# A minibinder on the helical face of a CHAT domain-containing protein

The surface covered by this binder was a largely hydrophobic patch on a CHAT domain-containing protein from Methanosarcinales. Helices supplied most of it, presenting phenylalanine, isoleucine and alanine side chains, with polar and charged residues around them and in the adjoining loops. All structures and binding outcomes described here were predicted computationally, not measured.

Target sequence, possibly a single domain of the protein: MPLANGVHILECIPKKEKLGEGATLYNFLKIFLEKDRLRIENIKGKEDFFDKLNDNNFKVVHISCHGYEGDEDGKFYIGGFPDEQVICSDEFFESDHLKGRGVIITGCKLGRAGFAKEFLERTKASSLIAPMKDIESFDVAAWCTIFYHHLFTKSGNFRDSYNYMVENFPFQGSMKWWRWKNK

Starting sequence of the 64-residue binder: MNKADKLLIELLELIVMYESGEMSAEEFIKELRKIKKKAPDIFPNLDEFIEDIEEEDKKRKKRR

Here is the predicted structure of the unmutated complex.
């Protein structure tokens, strides 16, 4: 899948928490990627998240967030917003500008089937990469740094860059790649 | 890990240290120039990035 036009970073975690990787990745990416191929938004809350998501024109979308497991329903949620709202996978739609796009979500455990399968079914995103378990903020930033450098300077596709990461960095291997398949 | 990937991680660590305040703008720029010297072709926008940091640092000092 050609993902050459750029990346839109949605940073859901407030800067004061120092746990979000979005600003760090933005600063890193602009060292080798043209400025008109990068966009970052600091997300104020759930409504703002969807407003900014639906204003996306880039083939790669990076969602920097926390992942939460629901106490009573066993579902996994995107969170970390200043407004303390959460987003379940069933709140996404095909019209949310993710169809055919490569998506990276950094919230812990959002790479598990309970979130990832429904997310892809609803959005028709081509790919989702997300953690299978809890992951430290620096470790996810490091993984994404190497992944994005390979993606934008070598392969141009999620498959080859993900395989590069698996082959060369097995010790950072909580990130799971999901591909949308028509039924 | 190959040489280029090691430099990517070194660069990430520097960015984190600068953003946290553990490293001054002057120290950060010095380290960025060392990375440029090691691999001048890997980071095509590094000079522009350094200039942006210099401009930001000047604005901060002017307001003091």
């Amino acid at each position: 899948m050609p993902l050459a036009n750029g990346v839109h970073i949605l940073e859901c975690i407030p800067k004061k928490e120092k746990l979000g990787e979005g600003a760090t990745l933005y600063n890193f990416l602009k060292i080798f990627l043209e400025k008109d191929r990068l966009r970052i938004e600091n997300i104020k809350g759930k409504e703002d998240f969807f407003d900014k998501l639906n204003d996306n024109n880039f083939k790669v979308v990076h969602i920097s967030c926390h992942g939460y497991e629901g106490d009573e329903d066993g579902k996994f949620y995107i969170g970390g917003f200043p407004d303390e709202q959460v987003i379940c996978s069933d709140e996404f739609f095909e019209s949310d500008h993710l169809k055919g796009r490569g998506v990276i979500i950094t919230g812990c455990k959002l790479g598990r089937a309970g979130f990832a399968k429904e997310f892809l079914e609803r959005t028709k995103a081509s790919s989702l990469i997300a953690p299978m378990k809890d992951i430290e903020s620096f470790d996810v930033a490091a993984w994404c740094t190497i992944f994005y450098h390979h993606l934008f300077t070598k392969s141009g596709n999620f498959r080859d860059s993900y395989n590069y990461m698996v082959e060369n960095f097995p010790f950072q291997g909580s990130m799971k790649w999901w591909r949308w398949k028509n039924k | 890990m190959n040489k280029a990937d090691k430099l990517l991680i070194e660069l990430l660590e520097l960015i984190v240290m600068y953003e946290s305040g553990e490293m001054s703008a002057e120290e950060f720029i010095k380290e960025l120039r060392k990375i440029k010297k090691k691999a001048p072709d890997i980071f095509p926008n590094l000079d522009e990035f350094i200039e942006d940091i210099e401009e930001e640092d000047k604005k901060r000092k002017k307001r003091r």

The binder's first helix laid L8, I9, L11, L12, I15 and V16 across a patch that included target F28, I31, F138, A142 and I146. A binder loop bearing F43, P44 and N45, together with the third helix, covered the target from N27 to K35. Each trial modified the incumbent, the best design up to that point, and was compared with it.

## Trial 1. L8R, L11M, E19M and F49W

The combination of L8R, L11M, E19M and F49W was strongly disfavored by the calculation. In the starting design, both leucines rested on target F28, binder E19 hydrogen-bonded to target T24 and N27, and binder F49 lay against target N27, K30 and I31. The variant could not be placed reliably, so its contacts were unknown. Arginine among hydrophobic neighbors was one plausible liability. The starting design remained the incumbent.

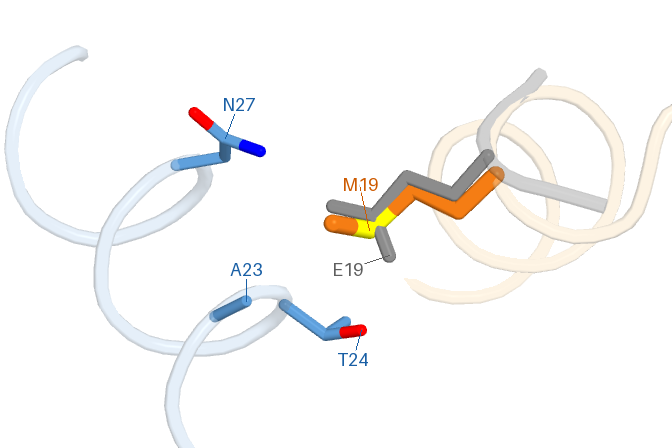
E19M, with the variant laid onto the earlier design's pose, showing the old side chain in gray, the new one in orange and target A23, T24 and N27 in blue. Only one of the repeated predictions is pictured each time, with dashes for its possible hydrogen bonds; a bond that most other predictions lack is treated as absent in the text.

## Trial 2. D5N and I15V

With D5N and I15V, predicted binding was greatly reduced. Asparagine at binder position 5 preserved the hydrogen bond to target Y164, but leaned on target I146 instead of Y164 and F169. Valine, one carbon smaller than isoleucine, only grazed target T24, N27 and F28, against which binder I15 had fitted. Looser packing may explain why two conservative substitutions cost so much, though their effects were not separated.

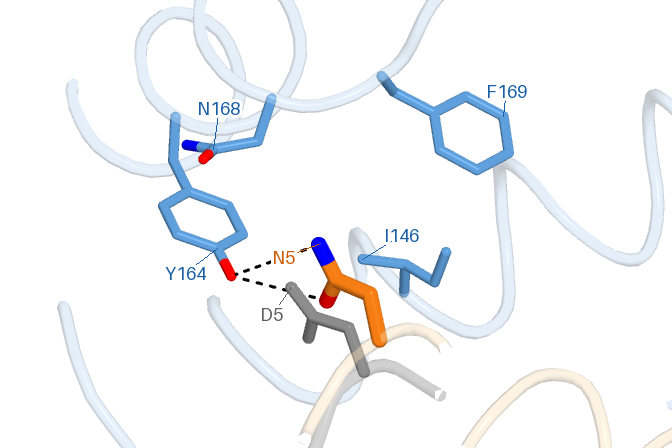
D5N beside target I146, Y164 and F169.

## Trial 3. I9T, V16R, F43D and F49Y

The variant carrying I9T, V16R, F43D and F49Y ranked far worse, and no dependable model of its complex emerged. Previously, binder I9 had touched target A142 and I146, binder V16 had met target F138, and both phenylalanines had rested on target I31. Every substitution added polarity at a hydrophobic contact. Stripping water from charged groups is costly, which made the aspartate and arginine reasonable suspects.

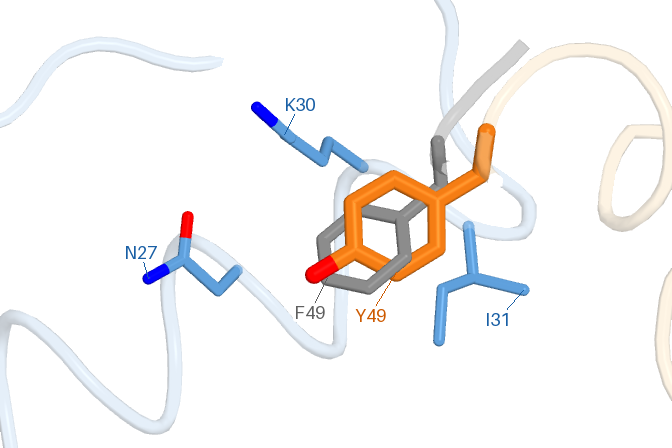
F49Y with target N27, K30 and I31.

## Trial 4. F49K and D52L

F49K and D52L together reduced predicted binding. The new lysine still lay along target K30 and I31 and hydrogen-bonded to the backbone of the former, but lacked the ring's contact with target N27. Leucine at binder position 52 gave up a salt bridge to target K35 and found no replacement. Contacts elsewhere were both gained and lost, and the gains apparently fell short.

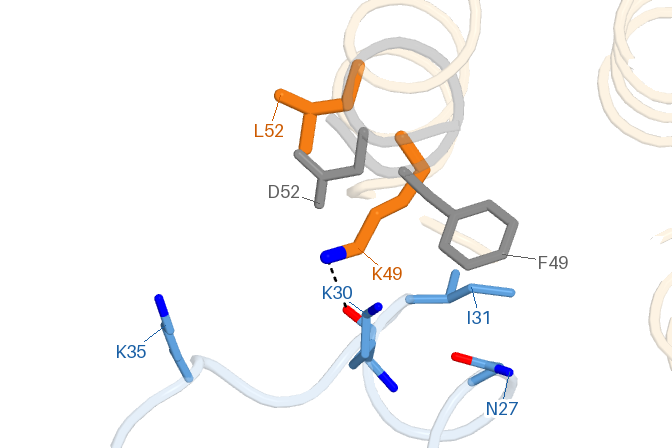
F49K and D52L near target N27, K30, I31 and K35.

## Trial 5. L8M, L11F, I15V and I42L

The calculation strongly disfavored L8M, L11F, I15V and I42L as a set. Binder M8 and F11 kept their predecessors' partners, and position 42 stayed marginal. Valine at 15 held on to target T24 but lost N27 and F28, while binder L46 came away from target I31. I15V had now accompanied two large declines, suggesting, without isolating the cause, that valine was too short for this site.

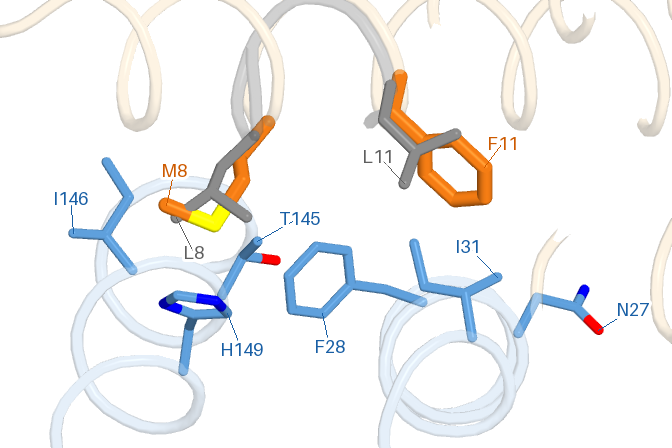
L8M and L11F among target F28, I31, I146 and H149.

## Trial 6. I42Y and N45H

Predicted binding improved with I42Y and N45H, and this variant became the incumbent. Binder I42 had only brushed target F32 and H149, whereas the longer tyrosine settled against H149. Histidine at 45 surrendered the asparagine's hydrogen bonds to the backbone of target K30 and L33, but kept the main-chain bond to target I31 and spread across I31 through E34. Broader coverage by the loop, from either substitution or both, probably accounted for the gain.

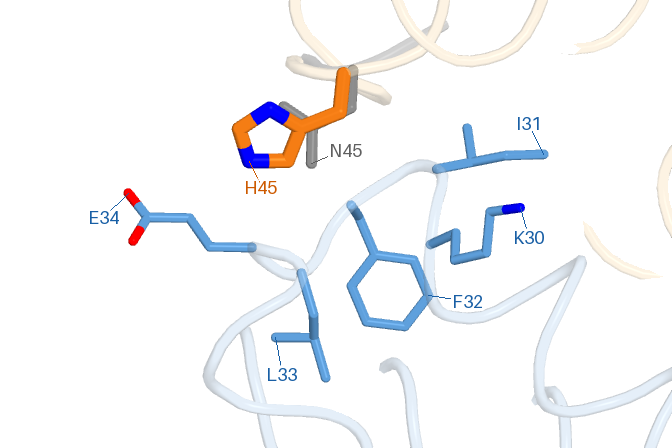
N45H alongside target residues K30 through E34.

## Trial 7. L8N and I9L

The pair L8N and I9L ranked better and was carried forward. Asparagine at binder position 8 lost contact with target I146, stayed against target F28 and H149, and hydrogen-bonded to that histidine, as binder Y42 now did too. Leucine at 9 retained target A142 and I146. A histidine ring offers polar nitrogens as well as a flat face, so a small amide may have suited it, although a better fit of the leucine was also possible.

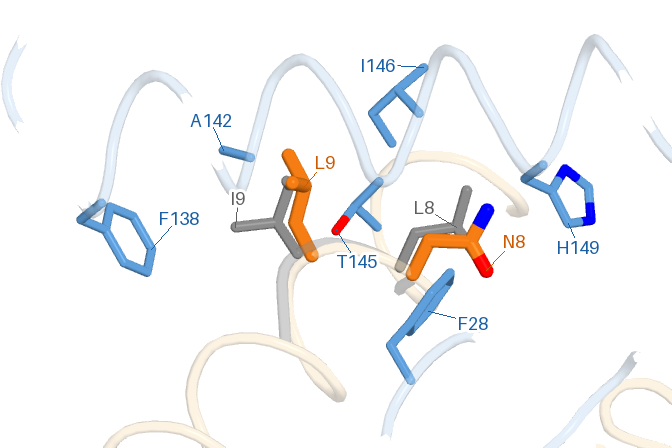
L8N and I9L with target F28, A142, I146 and H149.

## Trial 8. P44V and F49Y

P44V and F49Y left predicted binding essentially unchanged, and neither was adopted. Valine met target F32 as proline had, while tyrosine kept target K30 and I31 but not N27. The apparent tolerance of tyrosine here suggested that the other substitutions had driven the decline in trial 3.

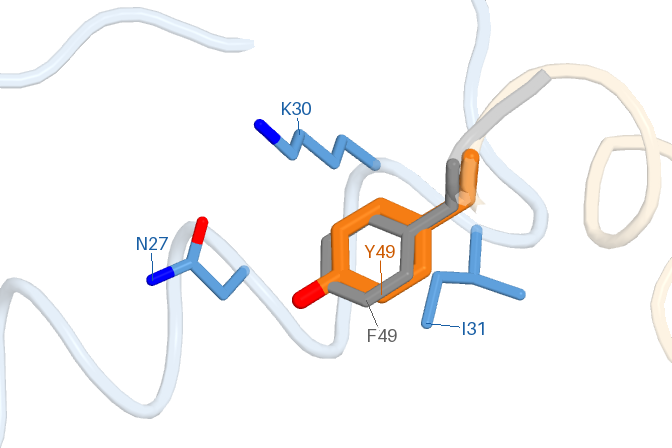
F49Y beside target N27, K30 and I31.

## Trial 9. S20Q, H45K, D52E and R64Q

S20Q, H45K, D52E and R64Q were jointly favored by the calculation, and all entered the incumbent. Glutamine at binder position 20 reached target K18 and hydrogen-bonded to its backbone, where serine had made no lasting contact. Binder K45 preserved the main-chain bond to target I31 and formed a salt bridge with target E34. Binder D52 had by then no stable partner, but the longer glutamate paired with target K30. Position 64 stayed off the interface. Added reach and complementary charge at the rim offered a likely explanation.

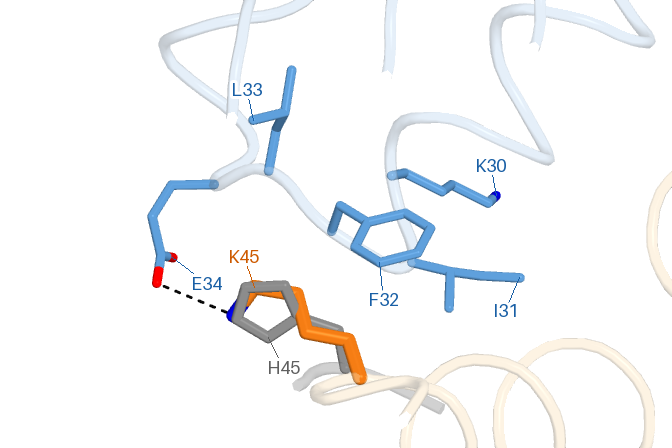
H45K with target residues K30 through E34.

## Trial 10. N8P, E13M, Q20A and K45R

Introducing N8P, E13M, Q20A and K45R gave a design that ranked worse. Alanine abandoned target K18, and arginine, despite its charge, made no salt bridge with target E34, bonding instead to the backbone of target L33. Proline kept target F28 and H149 but may have strained the first helix, and binder Y42 lost its hydrogen bond to H149. Methionine's closer contact with target F138 evidently did not compensate.

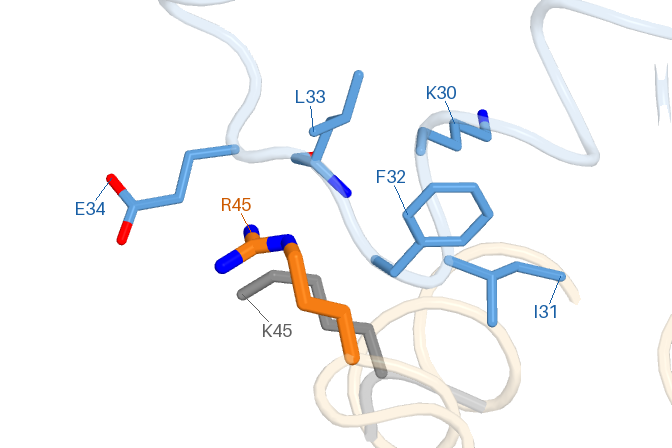
K45R next to target I31, F32, L33 and E34.

## Trial 11. N2S and K30R

The binder substitutions N2S and K30R ranked about level with the incumbent, which was retained. Serine lost the asparagine's hydrogen bond to target Y164. Binder position 30, in the second helix, had no persistent target contact with either side chain. The bond near the binder's amino terminus therefore seemed to contribute little.

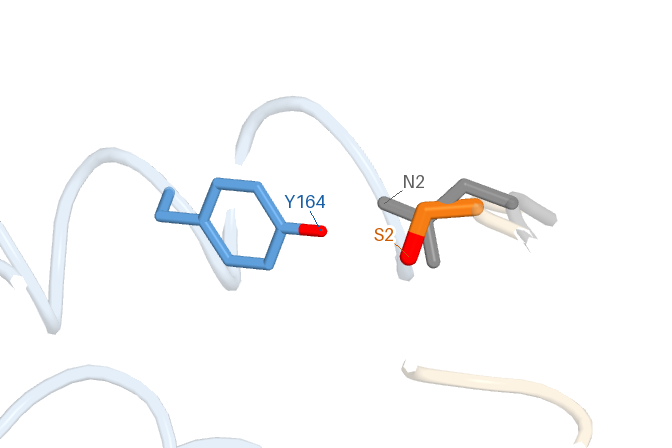
N2S and target Y164.

## Trial 12. L9E, Q20N, K45R and F49L

With L9E, Q20N, K45R and F49L in place, predicted binding was sharply reduced. The variant's placement was too uncertain to assign contacts. In the incumbent, these positions had engaged target A142 and I146, K18, E34 and I31, respectively, among other residues. Glutamate facing the nonpolar A142 and I146 was the clearest chemical mismatch, but its share of the loss was unknown.

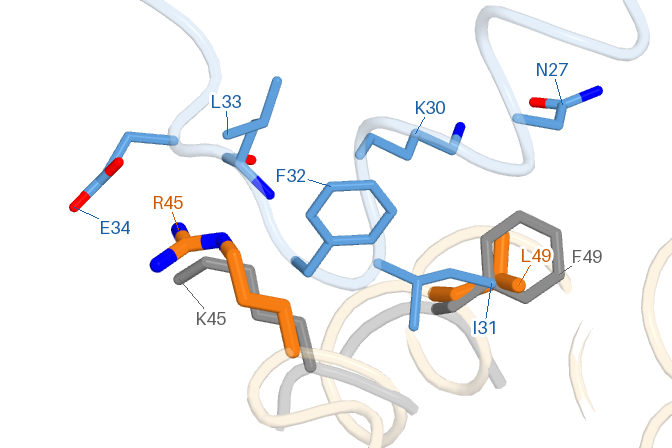
K45R and F49L near target N27, K30, I31 and E34.

## Trial 13. E19G, Q20M, F43I and F49L

The design with E19G, Q20M, F43I and F49L ranked much worse. Glycine removed the hydrogen bonds to target T24 and N27, and methionine touched target K18 without bonding to its backbone. Isoleucine at 43 kept target I31 and F32, whereas leucine at 49 held only I31. Thinner packing, lost polar contacts and glycine's poor helix propensity could all have contributed.

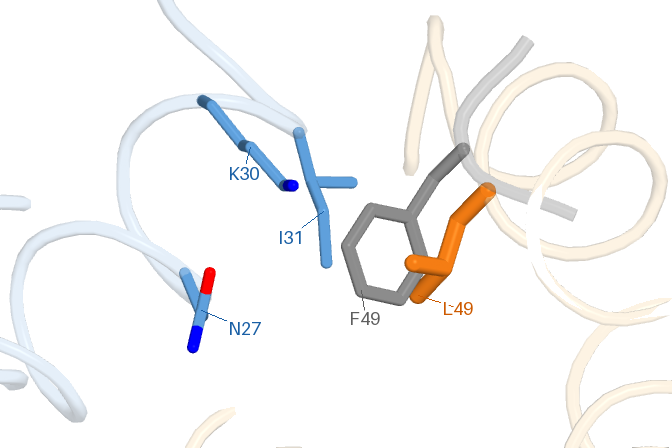
F49L with target N27, K30 and I31.

## Trial 14. I15L and E19V

I15L and E19V made little difference to predicted binding, so the incumbent stood. Leucine at binder position 15 let go of target T24 but maintained the packing on N27 and F28 that valine there had lost. Binder V19 exchanged the glutamate's hydrogen bonds for contact with target G20. Those bonds thus appeared replaceable, at least alongside leucine at 15.

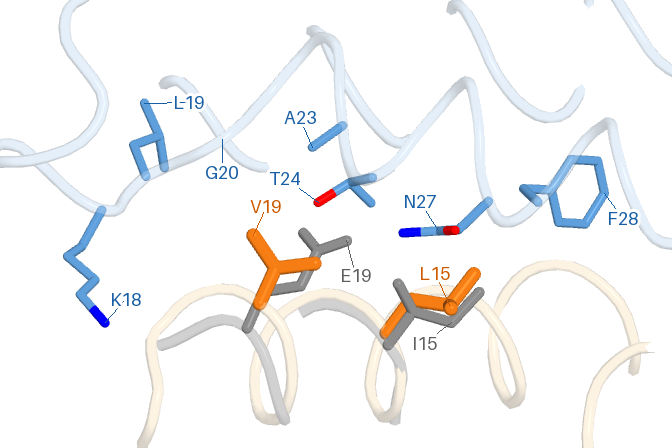
E19V and I15L among target G20, T24, N27 and F28.

## Trial 15. F43I and E52D

F43I with E52D was heavily disfavored by the calculation. Isoleucine still touched target I31 and F32, though perhaps less snugly than a flat ring. Aspartate kept the negative charge but, being shorter, lost the salt bridge to target K30. Binder Q20 also parted from target K18, hinting at a wider shift in how the binder sat.

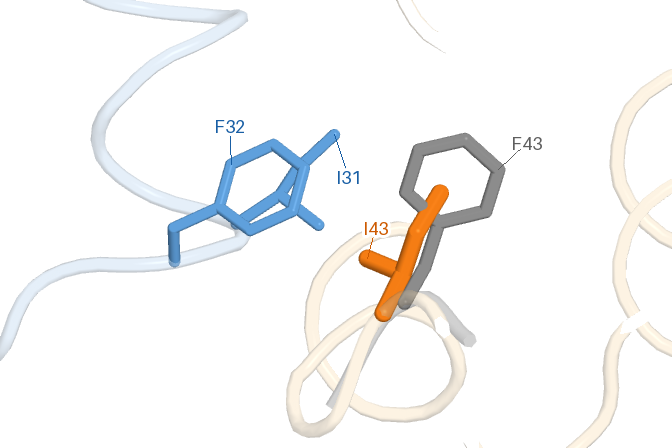
F43I beside target I31 and F32.

## Trial 16. L11S, F43Y, K45V and E52N

Together, L11S, F43Y, K45V and E52N greatly reduced predicted binding. Serine retained target F28 but no longer reached I31, while tyrosine kept the phenylalanine's partners. Valine at 45 lost both the main-chain bond to target I31 and the salt bridge to target E34, and asparagine at 52 did not engage target K30. The hydrophobic center and charged rim were probably weakened at once.

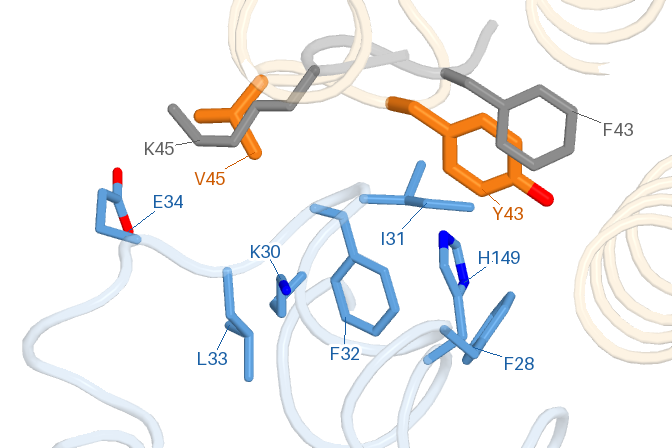
K45V and F43Y with target I31, F32, E34 and H149.

## Trial 17. N8L and K45A

The variant bearing N8L and K45A ranked far worse. Leucine restored the starting contacts with target F28, I146 and H149. Alanine kept the main-chain bond to target I31 but lost target L33 and the salt bridge to E34. Binder Q20 and Y42 also slipped from target K18 and F32, respectively. The result was consistent with a role for the lysine side chain, although the return to leucine may have mattered too.

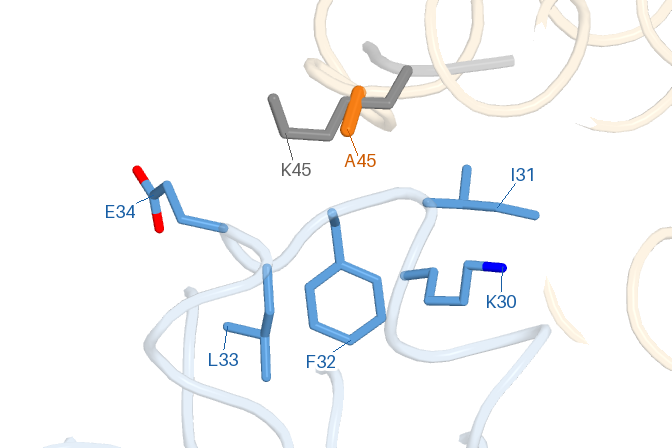
K45A alongside target residues K30 through E34.

## Trial 18. N8E, E13D, I15T and E19R

N8E, E13D, I15T and E19R were strongly disfavored by the calculation, which yielded no trustworthy binding geometry. Binder N8 and I15 had both rested on target F28, so a charge at one and a small polar residue at the other plausibly suited that ring poorly. Binder E13 had only skimmed target F138, while E19R reversed the charge facing target T24 and N27.

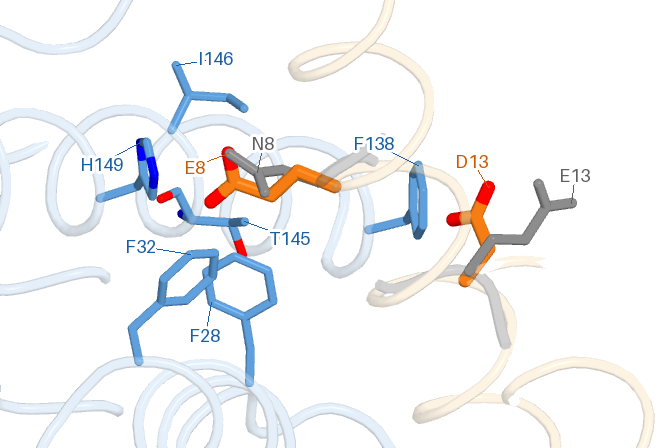
E13D and N8E, with the variant laid onto the earlier design's pose, near target F28, F138, I146 and H149.

## The resulting design

The best design was the incumbent established in trial 9, which ranked far better than the start. It carried L8N, I9L, S20Q, I42Y, N45K, D52E and R64Q, and its interface was predicted with confidence.

Final sequence: MNKADKLNLELLELIVMYEQGEMSAEEFIKELRKIKKKAPDYFPKLDEFIEEIEEEDKKRKKRQ

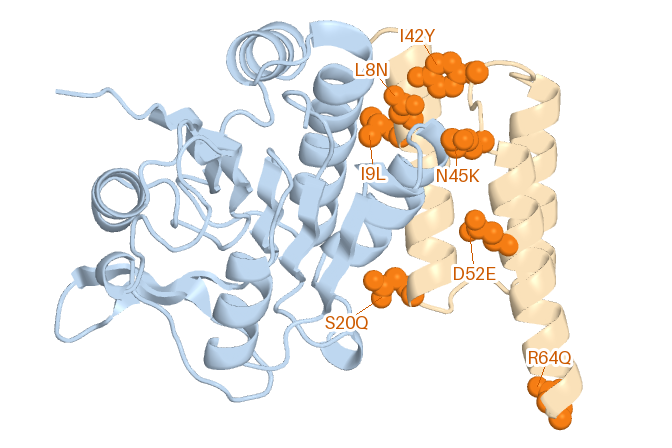
The final complex, with the target in pale blue, the binder in pale orange and side chains that differ from the start as orange spheres.

## What the target wanted from a binder

Because substitutions always came in groups, preferences at single positions remained inferences. The predictions favored a hydrophobic stripe on the first helix, with binder L9, L11, L12, I15 and V16 covering target F28, I31, F138, A142 and I146. Position 15 accepted isoleucine or leucine. Aromatic residues at binder positions 43 and 49 were preferred around target I31, and binder N8 and Y42 suited the neighborhood of target H149. Binder D5 held its hydrogen bond to target Y164.

At the rim, the predictions favored long polar side chains: glutamine at 20 for the backbone of target K18, lysine at 45 for target E34 and glutamate at 52 for target K30, with the main chain of position 45 bonded to target I31. They disfavored designs that put charge at binder positions 8, 9, 16 or 43, shrank 11 or 15, removed the ring at 43 or 49, or gave up the salt bridges at 45 and 52.